# Design review of a nanobody against a biotin carboxylation domain-containing protein

Target, a biotin carboxylation domain-containing protein from an uncultured bacterium: MTQKRILIANRGEIALRIIRSAKEMDMYTIAVYSDADEDSLHTKRADESYYLGGSLPAESYRNLKKLVKAAEETNADLVHPGYGFLAENADFAKAIEKKGITWVGPKPETIKSMGDKIESRN

Starting nanobody, numbered sequentially along the chain: QVQLAESGGGLVQAGGSLRLSCAASGRGYEIRREGWFRQAPGKERDFVAGIWVGDGSTYYADSVKGRFTITRDNYKNTLYLQMDSLKPEDTAVYYCKGNALDVSTGKPGIVWGQGTLVTVSS

Co-folded model of the target and the binder:
């Protein structure tokens, strides 16, 4: 079996769209969630879910250490940040790449240089 | 269980070359992805290079692109790292990592080798 494992570091409709596309590409999908998103649809549609803890985005979806830990503990091959949260965080992209995990987005250097106008397109 | 054993480490002058090997042994597992990581004293273990066993695609940390080449001999079940144009900052313990799938259960697992020391002197 060679199915790639993708962690979606987002929630709601953004995560649902990515999960749907990833499943069409025959990927194993991993959702993450906080207390605020308990029983959310994106966690039910993914193949696996990972509890981040916390209720606030700063305690969960914007917590770099927790998301890197989630990617490691779920044996993710790829991390897709979606839009918002840590998608615009070059430190997060770099931390993922240092773990040998593929970052689905612009390189950390590009994120820093493009921080004003085009980061939203990834 | 799958086991990984590194070899080929040693002392080399800056500008020199070394080739590391990682032999995989054991039954009941299919290795999906393998890679090299390195840990300098007082530093975290950082990704160096990886390869997908199925299609042979490779990927590299920016710091080693163009200098290091990862290959795999699927016949010998052995991973290689050819290290050229070595620099003192490449000095580290190099670890082989395998992402393996248990054939009977389908569950993924991670295995590490014991490490091999590479010292690059000026």
């Amino acid at each position: 079996m060679t199915q790639k494992r993708i962690l979606i570091a987002n929630r709601g409709e953004i995560a649902l769209r990515i999960i749907r596309s990833a499943k069409e590409m025959d990927m194993y999908t991993i959702a993450v969630y906080s207390d605020a998103d308990e029983d959310s649809l994106h966690t039910k549609r993914a193949d696996e879910s990972y509890y981040l803890g916390g209720s606030l985005p700063a305690e969960s979806y914007r917590n770099l250490k927790k998301l890197v830990k989630a990617a490691e503990e779920t044996n993710a091959d790829l991390v897709h940040p979606g839009y918002g949260f840590l998608a615009e965080n070059a430190d997060f992209a770099k931390a993922i790449e240092k773990k040998g995990i593929t970052w689905v987005g612009p390189k950390p250097e590009t994120i820093k240089s493009m921080g004003d106008k085009i980061e939203s397109r990834n | 269980q799958v086991q990984l054993a590194e070899s080929g480490g040693g002392l080399v002058q800056a500008g020199g070359s070394l080739r590391l090997s990682c032999a995989a042994s054991g039954r009941g597992y299919e290795i999906r992805r393998e890679g090299w990581f390195r840990q300098a004293p007082g530093k975290e273990r950082d990704f160096v290079a990886g390869i997908w066993v199925g299609d042979g695609s490779t990927y590299y940390a920016d710091s080693v692109k163009g200098r290091f080449t990862i290959t795999r001999d699927n016949y010998k079940n052995t991973l290689y790292l050819q290290m050229d144009s070595l620099k003192p900052e490449d000095t580290a313990v190099y670890y082989c990592k395998g992402n393996a799938l248990d054939v009977s259960t389908g569950k993924p697992g991670i295995v590490w080798g014991q490490g091999t020391l590479v010292t690059v002197s000026s």

All structures here are computer models, and every effect on binding is predicted from them rather than measured.

1. The Tyr59→Asp/Ile110→Gly mutant, set against the starting design as its parent, is predicted to be a far weaker binder. In the parent, Ile110 in CDR3 rests against target Asn75, and Tyr59 in CDR2 grazes target Gly100. The mutant cannot be placed reliably on the target. Lost packing, a looser loop or the new charge could each be responsible, and neither substitution is kept.

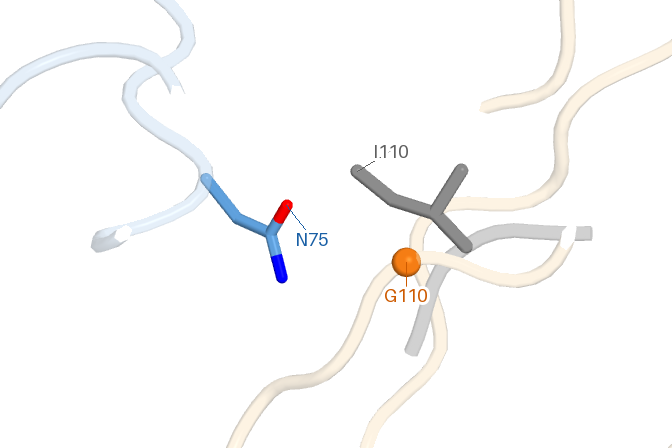
Ile110→Gly beside target Asn75, with the old side chain in gray, the new one in orange and the target in blue. In every panel, a dashed line is a polar contact in that particular model; the discussion ignores those that don't recur across predictions.

2. With Leu101→Phe/Pro108→Met installed, the nanobody is expected to prove a much inferior binder. Both positions lie in CDR3, where Leu101 has no lasting target contact and Pro108 lightly brushes target Arg5 and Asn75. Such sparse contacts do not explain why the mutant has no dependable binding mode, though proline may help hold the loop in shape. The parent stays.

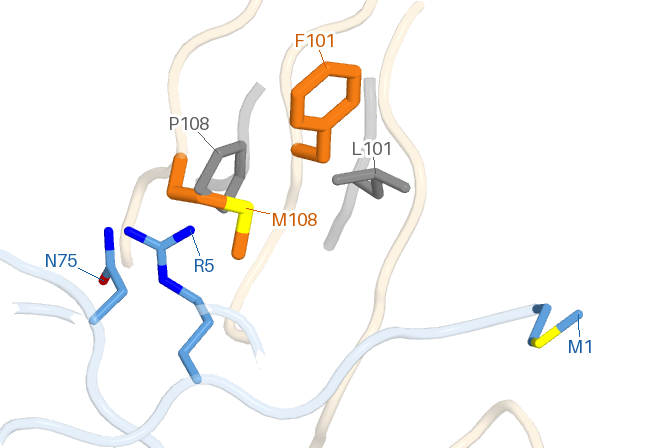
Leu101→Phe/Pro108→Met with target Met1, Arg5 and Asn75.

3. The predicted effect of Arg33→Trp/Leu101→Arg is that binding gets much weaker. Arg33 in CDR1 lies against target Asp77, forms a salt bridge with it and hydrogen-bonds to the backbone of target Gly100. Tryptophan cannot supply that charge, which plausibly explains the uncertain docking, although arginine at the previously unengaged position 101 may contribute. The pair is dropped.

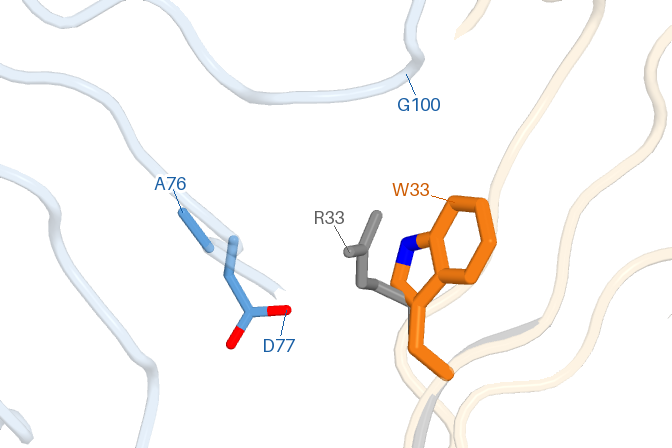
Arg33→Trp overlaid on the parent's pose, with target Ala76, Asp77 and Gly100.

4. The Arg32→Lys/Tyr59→Phe mutant is modelled as a weaker binder than the parent. Lys32 in CDR1 retains the salt bridge to target Asp77 and adds a hydrogen bond to the backbone of target Gln3. Phe59 skims target Gly100 just as tyrosine does. The contacts therefore do not account for the decline, and the parent stands.

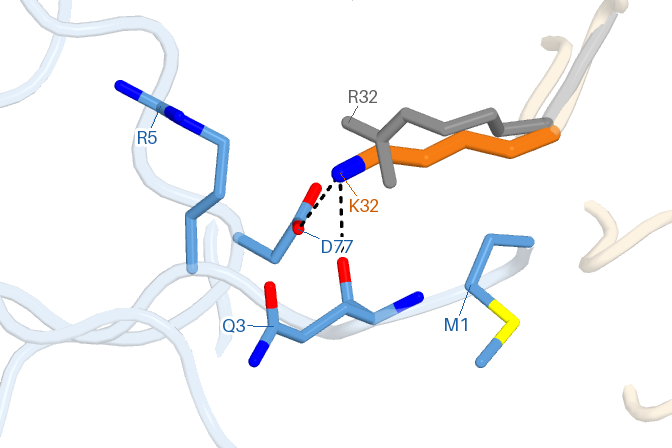
Arg32→Lys with target Met1, Gln3, Arg5 and Asp77.

5. With Arg33→Glu/Trp52→Phe in place, the nanobody is predicted to be far inferior. Glutamate puts a negative charge where Arg33 pairs with target Asp77, probably turning attraction into repulsion. Phenylalanine also shrinks the CDR2 ring that sits against target Lys4 and Asp77. No trustworthy complex emerges, and both substitutions are discarded.

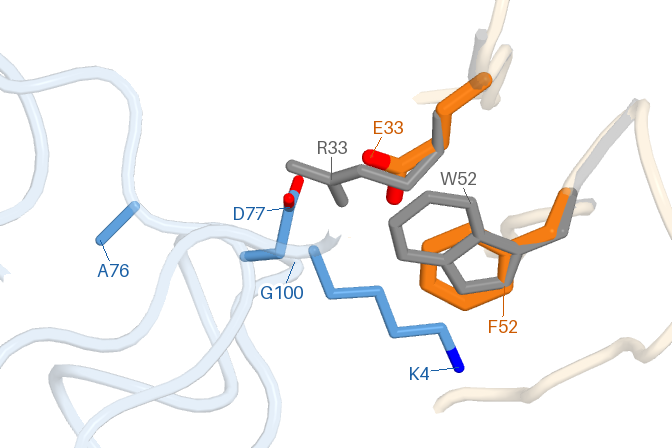
Arg33→Glu/Trp52→Phe overlaid on the parent's pose, with target Lys4, Ala76, Asp77 and Gly100.

6. The expected effect of Arg33→Ser/Asn99→Arg is much weaker binding. Serine is too short and uncharged to reproduce the bonds of Arg33 to target Asp77 and Gly100. Asn99 in CDR3 only just reaches Asp77, and an arginine there apparently cannot stand in for the one removed, since the mutant has no settled position on the target. The parent is unchanged.

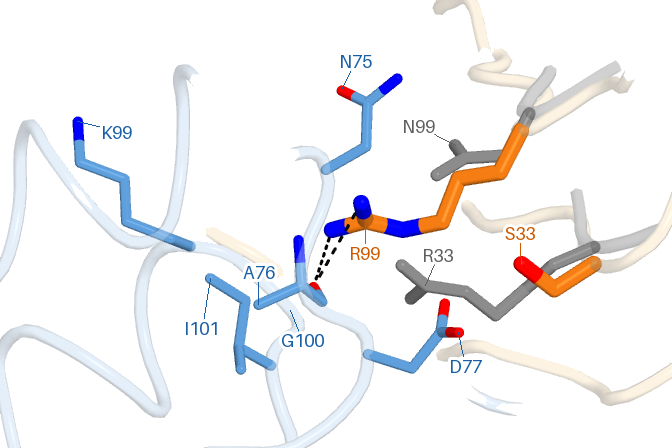
Arg33→Ser/Asn99→Arg with target residues including Asn75, Asp77 and Gly100.

7. The Glu30→Phe/Pro108→Asp mutant, compared with the parent, is computed to bind far more weakly. Glu30 in CDR1 makes no persistent contact, and Pro108 meets target Arg5 and Asn75 only marginally. Aspartate might in principle pair with Arg5, but there is no reliable complex to support this. A disturbed CDR3 is one possible cause, and the pair is set aside.

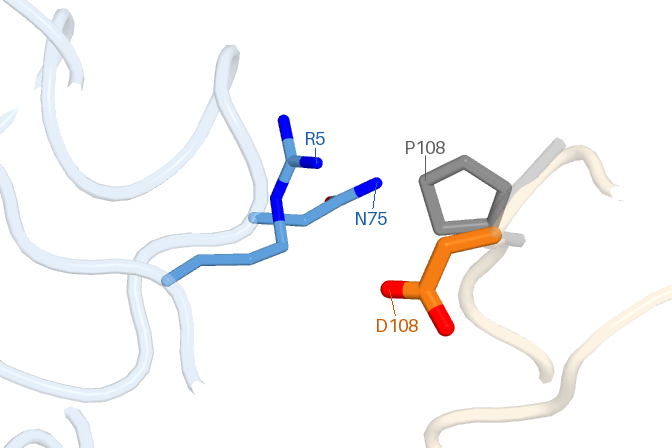
Pro108→Asp with target Arg5 and Asn75.

8. With Arg33→Leu/Pro108→Asn installed, the nanobody is expected to be a much poorer binder. Leucine offers hydrocarbon bulk but neither the salt bridge to target Asp77 nor the hydrogen bond to target Gly100. Asparagine also removes proline's backbone constraint near target Arg5 and Asn75. Either loss could leave the binding mode this ill-defined, and the parent is retained.

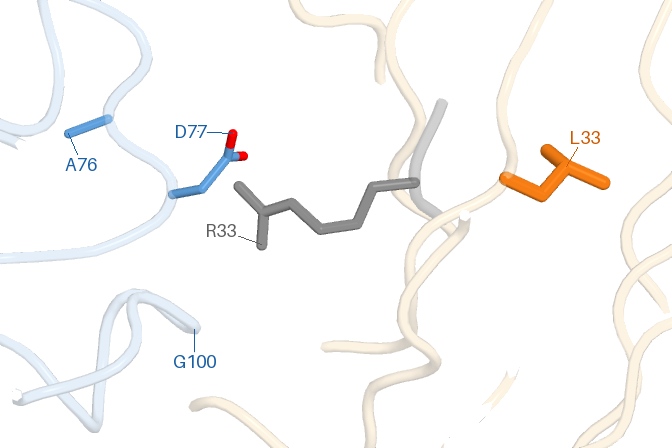
Arg33→Leu overlaid on the parent's pose, with target Ala76, Asp77 and Gly100.

9. The modelled effect of Arg32→Tyr/Trp52→Tyr is that binding weakens greatly. The first substitution removes a salt bridge to target Asp77, while the second alters the ring lying against target Lys4 and Asp77. The mutant does not dock convincingly, and this pair alone cannot show which change is responsible. The parent stays.

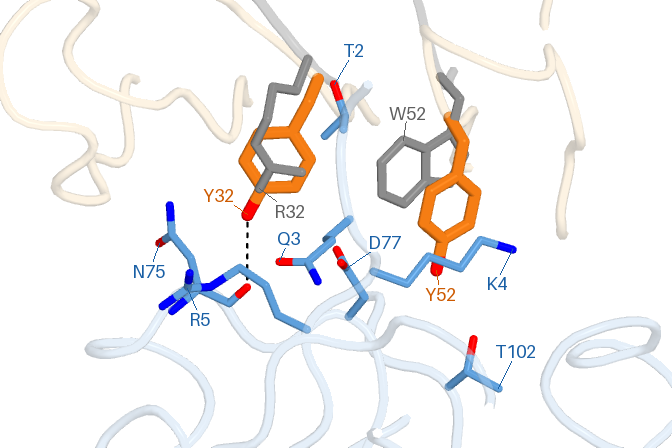
Arg32→Tyr/Trp52→Tyr with target residues including Lys4, Arg5, Asp77 and Thr102.

10. The Pro108→Ala/Ile110→Leu mutant is predicted to be a weaker binder than the parent. Ala108 sits against target Asn75 more fully than proline does, and Leu110 preserves isoleucine's contact with the same residue. This packing offers no clear reason for the loss, which may instead reflect the shape or stiffness of CDR3. Neither substitution goes forward.

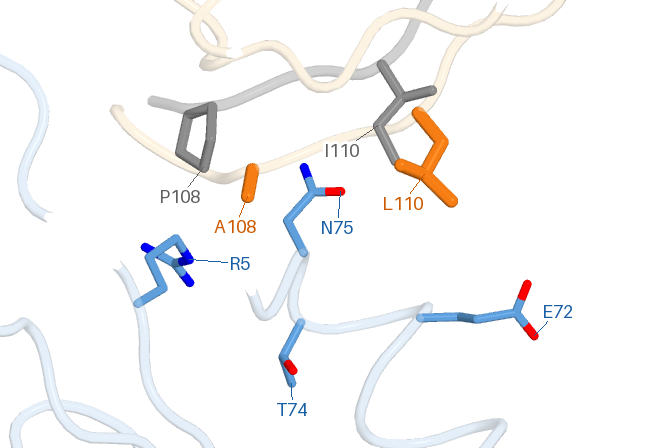
Pro108→Ala/Ile110→Leu with target Arg5, Glu72, Thr74 and Asn75.

11. With Trp52→Tyr installed, the nanobody is expected to prove a superior binder. Tyrosine keeps the packing against target Lys4 and Asp77 and adds hydrogen bonds to target Thr102 and the Asp77 backbone, so a hydroxyl-bearing ring seems to suit this polar patch. Elsewhere, binder Asp55 gains a salt bridge to Lys4, and binder Arg32 settles against target Arg5 despite their like charges. This mutant becomes the parent, and it points to Arg32→Tyr as the likely liability in mutant 9.

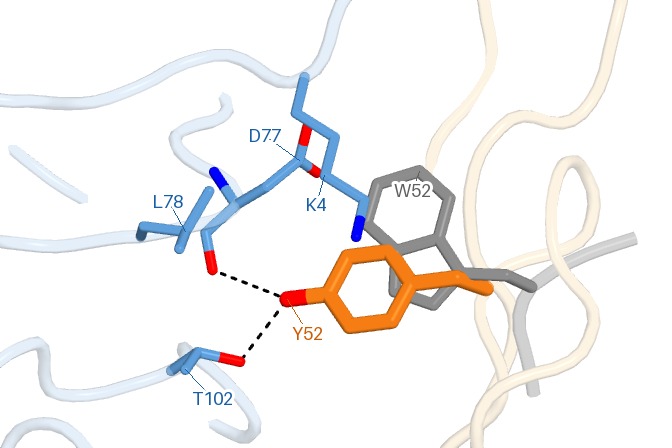
Trp52→Tyr with target Lys4, Asp77, Leu78 and Thr102.

12. The predicted effect of Glu30→Arg/Ile110→Val is that binding gets stronger. In the current parent, Glu30 hydrogen-bonds to the backbone of target Met1, whereas Arg30 merely brushes target Thr2. Ile110 grazes target Glu72 and Asn75, and the smaller valine retains only the light touch on Asn75. These thinner contacts do not explain the gain. Both substitutions are carried forward.

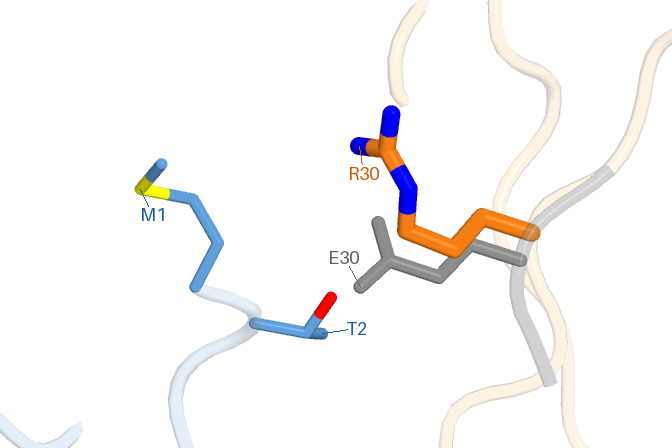
Glu30→Arg with target Met1 and Thr2.

13. The Arg32→Leu mutant, set against the parent, is computed to be a far weaker binder. Arg32 now lies along target Thr2 and Arg5, hydrogen-bonds to the side chain and backbone of target Asn75, and forms its salt bridge to target Asp77. With leucine, no credible complex is found. This single change isolates the importance of Arg32, most likely through its charge and hydrogen bonds, and the arginine stays.

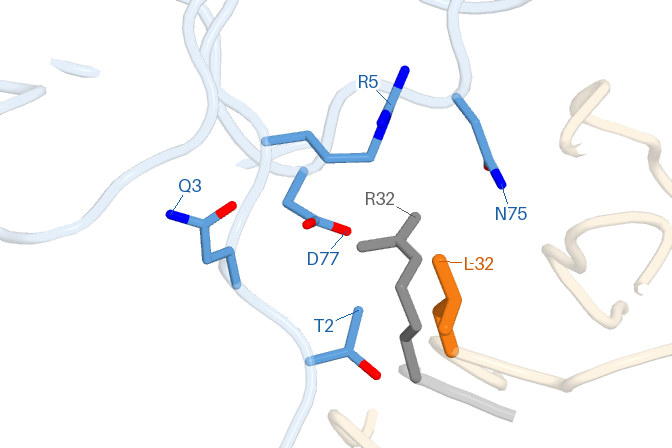
Arg32→Leu with target Thr2, Gln3, Arg5, Asn75 and Asp77.

14. With Tyr52→Arg/Ser57→Thr in place, the nanobody is predicted to be much inferior. Tyr52 presses against target Lys4 and Asp77 and bonds to the Asp77 backbone, while Ser57 in CDR2 scarcely reaches Lys4. Arginine removes the ring and brings positive charge near that lysine, a plausible reason for the unresolved docking, though threonine is not tested separately. Both are rejected.

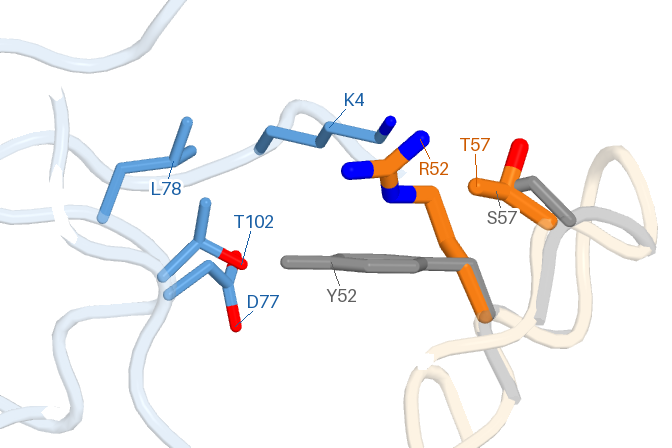
Tyr52→Arg/Ser57→Thr overlaid on the parent's pose, with target Lys4, Asp77, Leu78 and Thr102.

15. The expected effect of Ala100→Phe/Leu101→Tyr is stronger binding. Where Leu101 only skims target Thr2, Tyr101 lies against target Met1 and Arg5 and hydrogen-bonds to the backbone of target Gln3. Its CDR3 neighbour Phe100 makes no stable contact, giving up alanine's faint touch on target Asn75. Binder Arg30 gains packing against Met1 and binder Arg32 against target Asp77, while binder Asn99 loses its packing against Asn75. The contacts suggest Tyr101 as the main contributor, but no mutant isolates it. Both substitutions are kept.

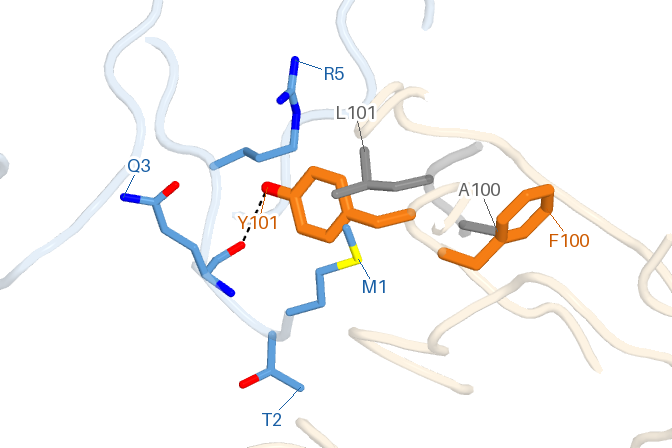
Ala100→Phe/Leu101→Tyr with target Met1, Thr2, Gln3 and Arg5.

The best design overall is mutant 15, which carries Glu30→Arg/Trp52→Tyr/Ala100→Phe/Leu101→Tyr/Ile110→Val. It is predicted to bind far better than the starting nanobody, and its interface is modelled with confidence.

Final sequence: QVQLAESGGGLVQAGGSLRLSCAASGRGYRIRREGWFRQAPGKERDFVAGIYVGDGSTYYADSVKGRFTITRDNYKNTLYLQMDSLKPEDTAVYYCKGNFYDVSTGKPGVVWGQGTLVTVSS

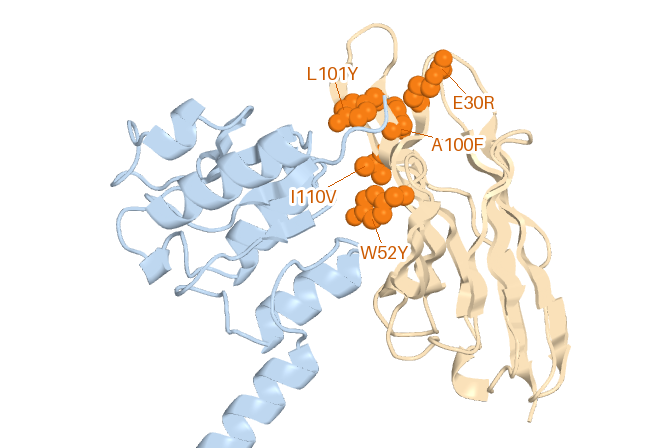
The whole final complex, with the target in pale blue, the binder in pale orange and side chains that differ from the start as orange spheres.

The predictions favor a binder organized around target Asp77, with arginines at binder positions 32 and 33. Both form salt bridges to it, while Arg32 also hydrogen-bonds to target Asn75 and Arg33 to the backbone of target Ala76 and Gly100. At binder position 52 they favor tyrosine, which combines ring packing with hydrogen bonds to Asp77 and target Thr102, alongside an acidic binder Asp55 facing target Lys4. A tyrosine at 101, introduced together with Phe100, appears to suit the target's N-terminal segment in a similar way. The binder's Phe37, Phe47 and Tyr59 cover target Lys98 to Gly100 with aromatic rings, although the two framework phenylalanines are never varied.

The predictions disfavor replacing either of the two central arginines, with direct evidence for Arg32 and consistent evidence from double mutants for Arg33. They also argue, from paired substitutions only, against replacing binder Pro108 or Tyr59, against arginine or phenylalanine at 52, and against glycine at 110, where a small branched side chain is accommodated.